The target was a pectinesterase inhibitor-like protein from the mallow family, Malvaceae. Its binding site lay on a helical surface that combined a largely acidic region with a hydrophobic patch bordered by arginines.

Target sequence: MASLSRSSLLVALSFAIFFINPSFAKPRPNVTDAEIITICSKTPAPSFCLKVLSNETLHANQTSLHGLAKISIELALASADETQVEISPLIKQAENYTVREGYTLCSQNYQEAVASLKDAKRLLSKHDYRGVRVQALAALEEAEACEHDLRIPAFNPSPLHDKNEEFKHYCNIIWAITNRLVDYY

Starting minibinder, 89 residues: SIRERIRELKDEFLEIRRDLKRRLSRGDLTEEGLRRVSDAFEDLKRRVREFARRNDDRLDDLDRVVLEMILVFSERSLDRIRRELERLR

Structure prediction before any mutation:
């Protein structure tokens, strides 16, 4: 029977948002060392993950799981940028078209990976953890595509193998942290 | 197995996308070639959606993310192809 006008509804909604919406943040305890061990045990490279997430300069136990996901995305972005820097001279110094094409495709792969990780960071800020996982997987697949394109004899051994594996490890860390965020919320 | 079939769908996606990237890199952008790649992505999207529908009760969380990745990035590739086809006109 009592019908709220648009003005009354907007005022009531505003008050509700103010009192029950503390910046859309749930209480978020800091990540524990035990939680880091659990996260890393769910990656293909637990030793790498532990080395990264236990690094004292990250202060991982002084941030929430959400904050750790953000840090992990930034680390993956840095890894991708470093890899692109290494690819540039490989393209310029390529002996023939086949070798140059392989490195050029890898450069394109890492450009796409960076775009996906930037999207992941945007989605994380909106608490769209499912979207973050999709973007992290897509970024990982770009490094796998680069590695695949370099499996011919002309690239043996591939000069990008270690960087490709490192980048995929960072993507797996984002994945494992984001999985816990999806489960937590 | 569900997992093996999903891996096959992902591998197919990656092959179609690799073909597109090579065409873009080489400047080999005929209307016929681009439409063939477009048709491959559209067919893959249809098959992925049908597979997801038929197996919905058997998909775990990772399965769903892989299938969603294929759909999202196939559509982005289709958008790129549409832009290239417009440029050819």
């Amino acid at each position: 029977m009592a019908s709220l006008s648009r003005s009354s509804l907007l005022v009531a909604l505003s008050f509700a948002i103010f009192f029950i919406n503390p910046s859309f943040a749930k209480p978020r305890p800091n990540v524990t060392d035990a939680e880091i061990i659990t996260i890393c045990s769910k990656t293909p490279a637990p030793s790498f993950c532990l080395k990264v997430l236990s690094n004292e300069t990250l202060h991982a136990n002084q941030t929430s799981l959400h904050g750790l996901a953000k840090i992990s995305i930034e680390l993956a972005l840095a890894s991708a940028d470093e890899t692109q820097v290494e690819i540039s001279p490989l393209i310029k110094q390529a002996e023939n078209y086949t070798v140059r094409e392989g490195y050029t495709l890898c450069s394109q792969n890492y450009q796409e990976a960076v775009a996906s990780l930037k999207d992941a960071k945007r989605l994380l800020s909106k608490h769209d953890y499912r979207g973050v996982r999709v973007q992290a997987l897509a970024a990982l697949e770009e490094a796998e595509a680069c590695e695949h394109d370099l499996r011919i004899p002309a690239f043996n051994p591939s000069p990008l193998h270690d960087k490709n594996e490192e980048f995929k490890h960072y993507c797996n860390i984002i994945w494992a942290i984001t999985n816990r965020l999806v489960d937590y919320y | 197995s569900i997992r093996e079939r999903i891996r096959e769908l992902k591998d197919e996606f990656l092959e179609i996308r690799r073909d597109l990237k090579r065409r873009l890199s080489r400047g080999d952008l005929t209307e016929e070639g681009l439409r063939r790649v477009s048709d491959a992505f559209e067919d893959l999207k249809r098959r992925v959606r049908e597979f997801a529908r038929r197996n919905d009760d058997r998909l775990d969380d990772l399965d769903r993310v892989v299938l969603e990745m294929i759909l999202v990035f196939s559509e982005r590739s289709l958008d790129r192809i549409r832009r290239e086809l417009e440029r050819l006109r």

In the starting design, basic side chains on binder helix 1 paired with target Glu101, Glu112, Glu141, Glu142 and Asp149, while helix 3 covered target Val134, Leu137, Ala138 and Trp175. All structures and binding changes described here were computed predictions, not experimental observations.

## Mutant 1: S25A

Binder Ser25, on helix 1, grazed target Thr104 and Gln108. Against the starting design, S25A was predicted to bind better, and it was carried forward. Ala25 kept only a light contact with Gln108, while binder Arg22 gained a salt bridge to target Glu101. Alanine favors helices more than serine does and may have steadied this segment.

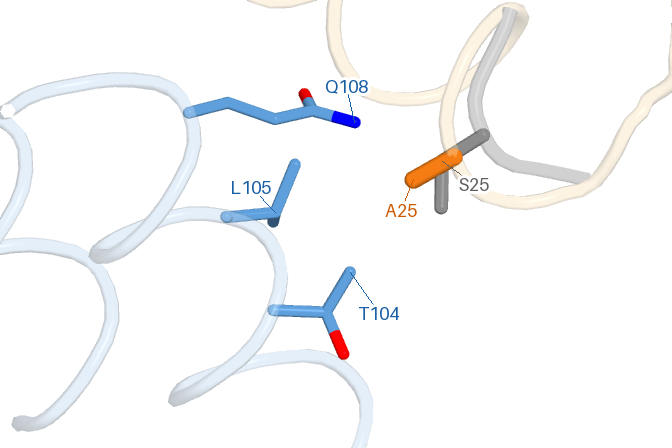
S25A with target Thr104, Leu105 and Gln108, showing the old side chain in gray, the new one in orange and target residues in blue. The close-ups each come from a single predicted structure, whose polar contacts are dashed; the text goes by what most predictions agree on, which may be fewer bonds.

## Mutant 2: M69L

Binder Met69, on helix 3, rested against target Val134, Leu137 and Ala138. In our computations, M69L was predicted to weaken binding greatly, and methionine was retained. The mutant could not be placed reliably on the target. Leucine is also hydrophobic, but its shorter, branched side chain may have fitted the patch less well than flexible methionine.

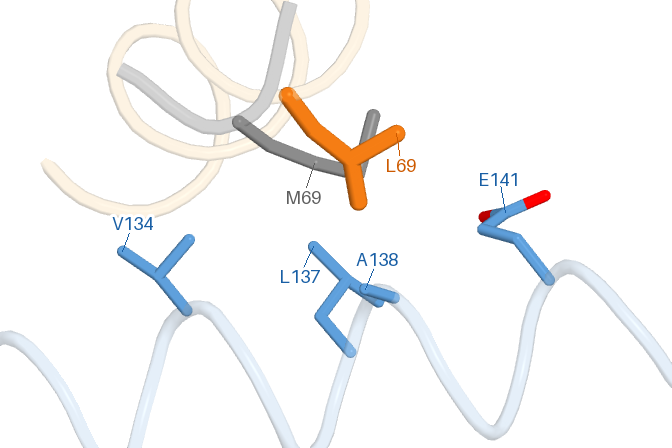
M69L with target Val134, Leu137, Ala138 and Glu141.

## Mutant 3: R26N

Binder Arg26, on helix 1, formed a salt bridge with target Glu101. R26N appeared to impair modelled binding severely and was set aside. No dependable bound structure emerged. Asparagine has neither the charge nor the reach of arginine, so loss of the Glu101 pairing was a plausible cause.

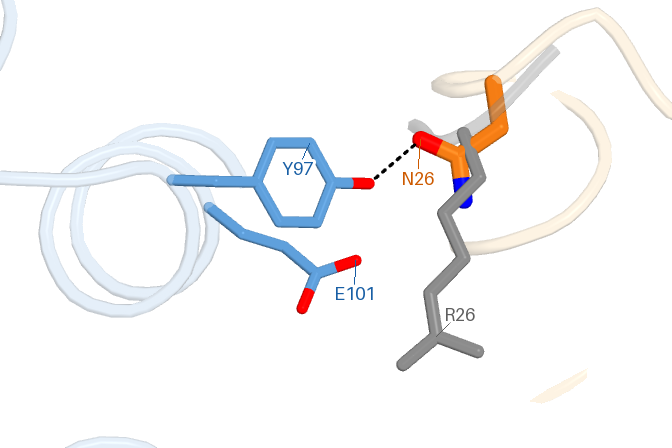
R26N with target Tyr97 and Glu101.

## Mutant 4: V65A

Binder Val65, on helix 3, contacted target Arg133, Val134 and Trp175. Predictions for V65A suggested essentially unchanged binding, and valine stayed. Ala65 kept only the Trp175 contact, and binder Asp61 lost its salt bridge to target Arg133. These losses did not show in the outcome, implying some tolerance in this part of the interface.

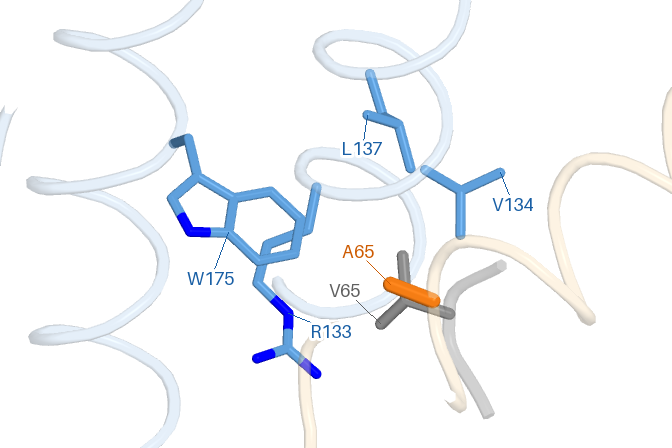
V65A with target Arg133, Val134, Leu137 and Trp175.

## Mutant 5: L24K

Binder Leu24, on helix 1, had no persistent contact with the target. Against the best design so far, L24K came out ahead in predicted binding and was kept alongside S25A. Lys24 also lacked a stable partner, so direct contacts did not explain the gain. Lysine may have been better suited to solvent or to the acidic character of the site.

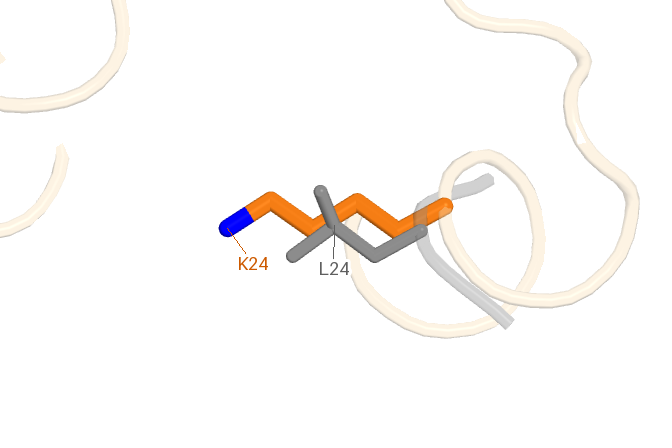
L24K, with no target residue near enough to be drawn.

## Mutant 6: A25G

Binder Ala25 lightly touched target Leu105 in the best design so far. A25G was predicted to weaken binding, so alanine remained. Gly25 made no lasting target contact. Glycine removes the methyl group and loosens the backbone, and the advantage of alanine over both glycine and serine was consistent with a need for a stable helix here.

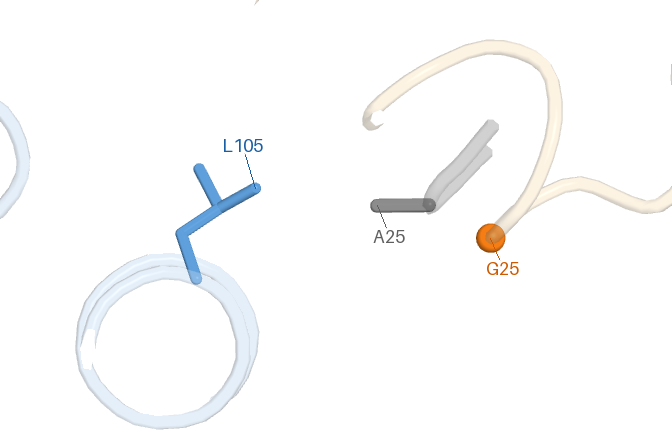
A25G with target Leu105.

## Mutant 7: R22F

Binder Arg22, on helix 1, made only glancing contacts with target Leu105 and Asp149 at this stage. R22F appeared to reduce computed binding and was not adopted. Phe22 lay against target Glu101 and Leu105, but the added packing probably failed to make up for removing a positive charge near two acidic residues.

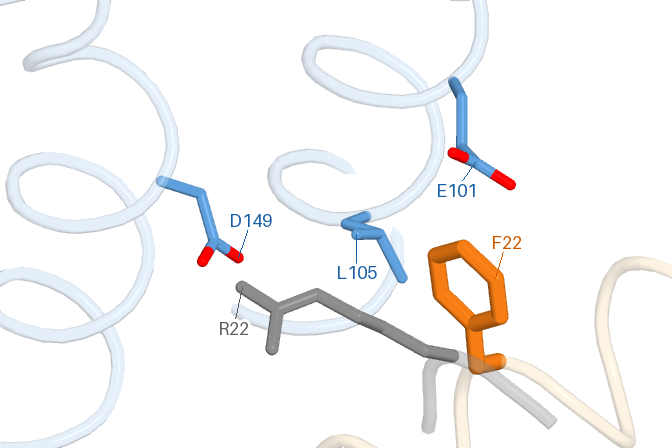
R22F with target Glu101, Leu105 and Asp149.

## Mutant 8: R26H

Binder Arg26 still held its salt bridge to target Glu101. Modelling R26H suggested poorer binding, and arginine was retained. His26 contacted target Tyr97 and Glu101 and formed a hydrogen bond to the latter. Histidine is mostly uncharged at neutral pH, so this result, like that for asparagine, pointed to a preference for a long, positive side chain. A new hydrogen bond from binder Arg18 to target His148 evidently did not compensate.

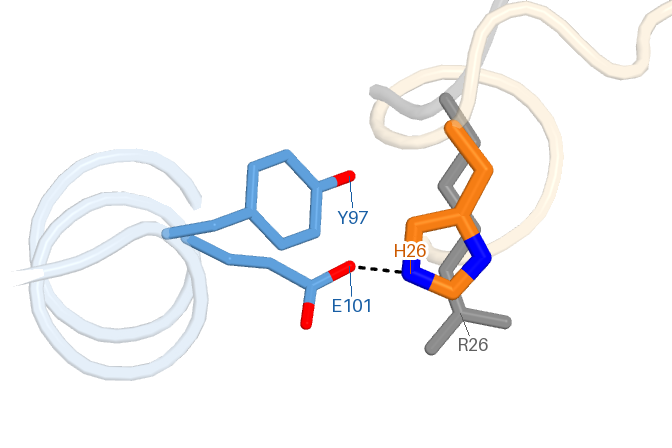
R26H with target Tyr97 and Glu101.

## Mutant 9: V66F

Binder Val66, on helix 3, sat against target Leu137. V66F fell far behind the best design so far in predicted binding and was dropped. Its position on the target was too uncertain to assign contacts. The much larger ring may have crowded Leu137 or the binder's own helices.

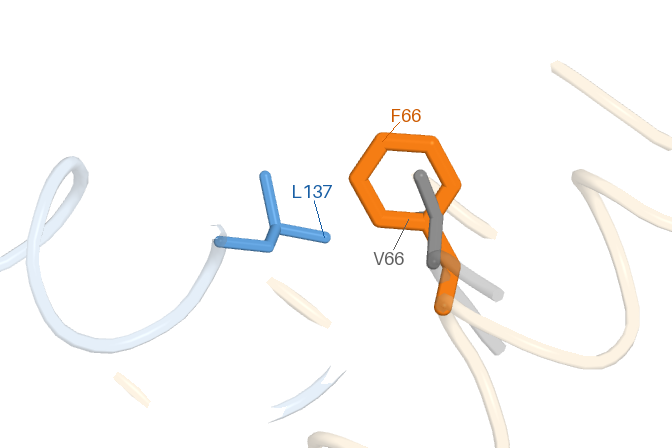
V66F with target Leu137.

## Mutant 10: E68D

Binder Glu68, on helix 3, leaned on target Val134. In our calculations, E68D was predicted to leave binding about the same, and glutamate was kept. The shorter Asp68 only brushed Val134, while binder Arg18 gained packing and a hydrogen bond with target His148. Either these changes offset each other or side-chain length mattered little with the charge preserved.

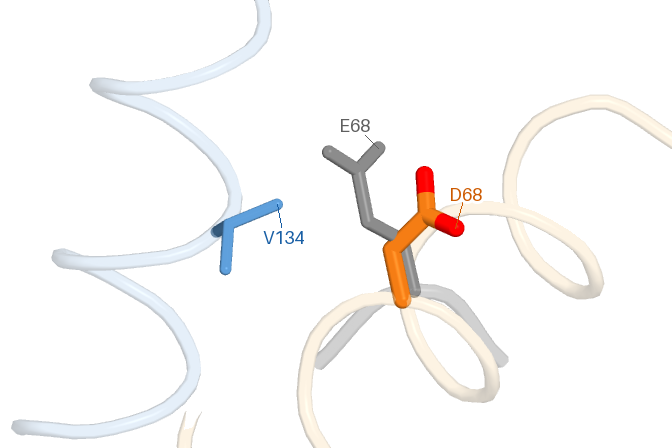
E68D with target Val134.

## Mutant 11: L44F

Binder Leu44 lay on helix 2 and made no sustained target contact. L44F appeared to damage predicted binding badly and was rejected. The mutant yielded no trustworthy complex, and interface contacts offered no explanation. A bulkier residue may have disturbed the internal packing that held helices 1 and 3 in position.

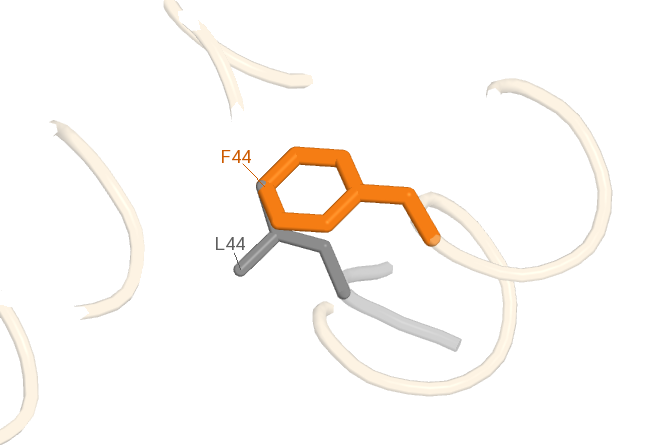
L44F, with no target residue close enough to be shown.

## Mutant 12: R17K

Binder Arg17, on helix 1, formed a salt bridge with target Glu142. Evaluation of R17K indicated better predicted binding, and the mutation joined S25A and L24K. Lys17 made the same salt bridge, so the contacts alone did not account for the improvement. Its smaller charged group may have been easier to accommodate.

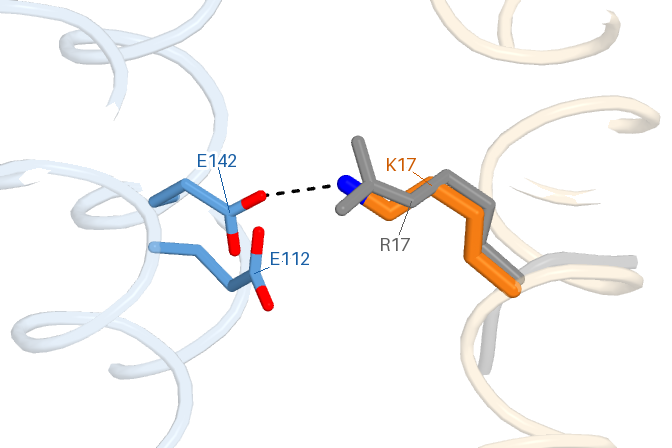
R17K with target Glu112 and Glu142.

## Mutant 13: R18Y

Binder Arg18, on helix 1, was paired with target Asp149 in a salt bridge. Against the best design so far, R18Y lost heavily on predicted binding, and arginine stayed. Tyr18 lay against Asp149 but could not complement its charge, which probably explained the decline. A salt bridge gained between binder Asp61 and target Arg130 did not rescue the mutant.

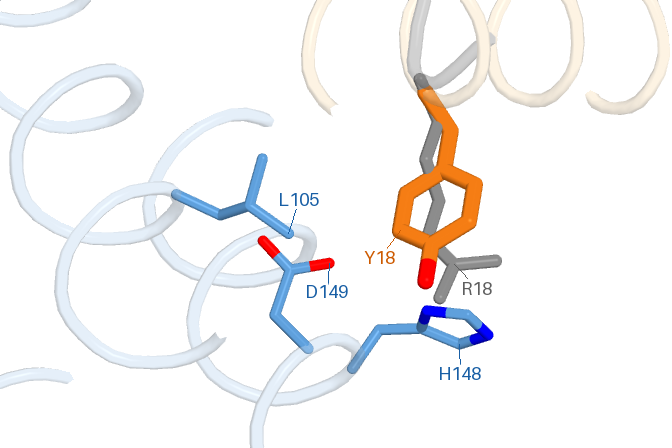
R18Y with target Leu105, His148 and Asp149.

## Mutant 14: K21Q

Binder Lys21, on helix 1, loosely contacted target Leu105, Gln108, Asn109, Glu112 and Glu142. K21Q was computed to leave binding largely unchanged and was not carried forward. Gln21 kept all of these light contacts except the one with Glu112. The positive charge at this position therefore seemed dispensable.

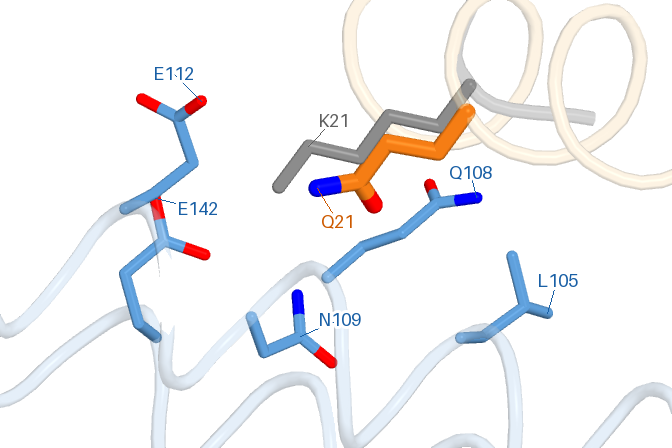
K21Q with target Leu105, Gln108, Asn109, Glu112 and Glu142.

## Mutant 15: F73T

Binder Phe73, on helix 3, packed against target Gln135 and Ala138. F73T appeared to improve modelled binding greatly and was incorporated. Thr73 only skimmed target Glu112 and Ala138, but on helix 1, binder Lys21 and Lys24 now both packed against target Gln108, and Lys21 formed a backbone hydrogen bond with it. Removing the bulky ring may have let the binder settle so that its other interface helix engaged more closely.

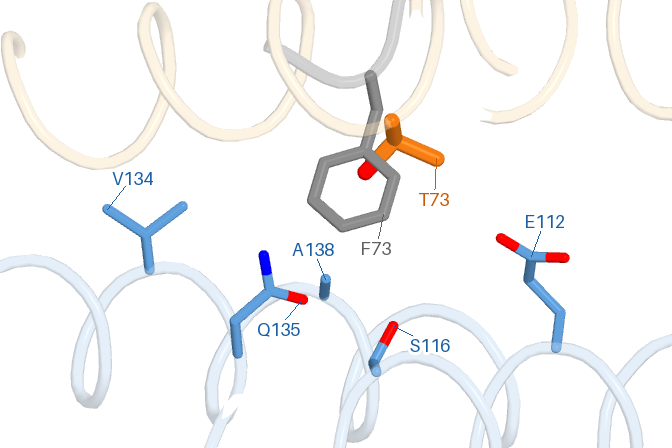
F73T with target Glu112, Ser116, Val134, Gln135 and Ala138.

## Mutant 16: K21G

Binder Lys21 now had a salt bridge to target Glu142 as well as its packing and backbone hydrogen bond with target Gln108. Calculations for K21G suggested no appreciable change in predicted binding, and lysine was retained. Gly21 lost the side-chain contacts but preserved the hydrogen bond, while binder Arg76 gained a contact with target Ala115. Together with K21Q, this implied that the side chain here contributed little.

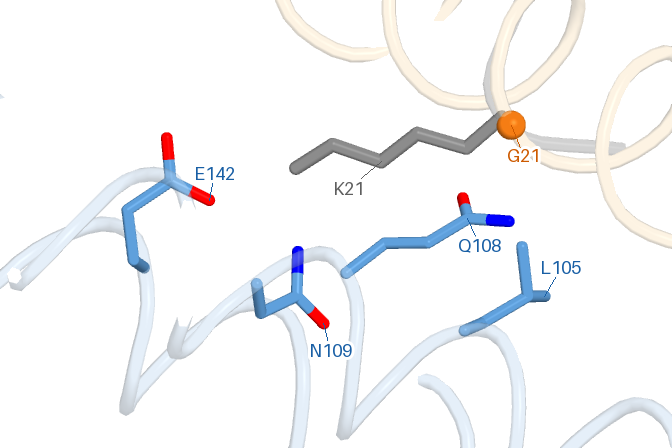
K21G with target Leu105, Gln108, Asn109 and Glu142.

## Best design and interface preferences

The best design overall combined R17K, L24K, S25A and F73T. It was predicted to bind far better than the starting design, and its interface was modelled with confidence.

Final sequence: SIRERIRELKDEFLEIKRDLKRRKARGDLTEEGLRRVSDAFEDLKRRVREFARRNDDRLDDLDRVVLEMILVTSERSLDRIRRELERLR

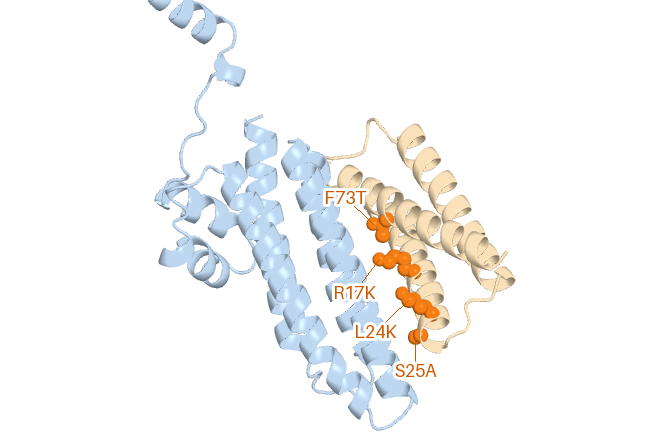
The final complex, with the target in pale blue, the binder in pale orange and the side chains that differ from the start as orange spheres.

On binder helix 1, the predictions favored positive side chains facing the target's acids: Lys17 at Glu142, Arg18 at Asp149 and Arg26 at Glu101, with Arg26 also hydrogen-bonding to target Tyr97. Binder position 22 preferred arginine to phenylalanine, position 24 lysine to leucine, and position 25, which finally rested on target Thr104, alanine to serine or glycine. Position 21 tolerated both glutamine and glycine.

On helix 3, they favored methionine at binder position 69, against target Leu137, Ala138 and Glu141, with compact residues at positions 66 and 73. Binder Val65 and Glu68 tolerated shortening. Other final contacts were not tested by mutation: binder Lys10 with target Glu141, binder Asp61 with target Arg130 and Arg133, binder Leu62 with target Trp175, and binder Arg76 and Arg80 with target Glu112, Arg76 also reaching target Ser116, Asp119 and Gln135.

Overall, the predictions favored keeping the arginines at binder positions 18, 22 and 26, and avoiding glycine at 25, leucine at 69 and bulky phenylalanine at 44, 66 and 73.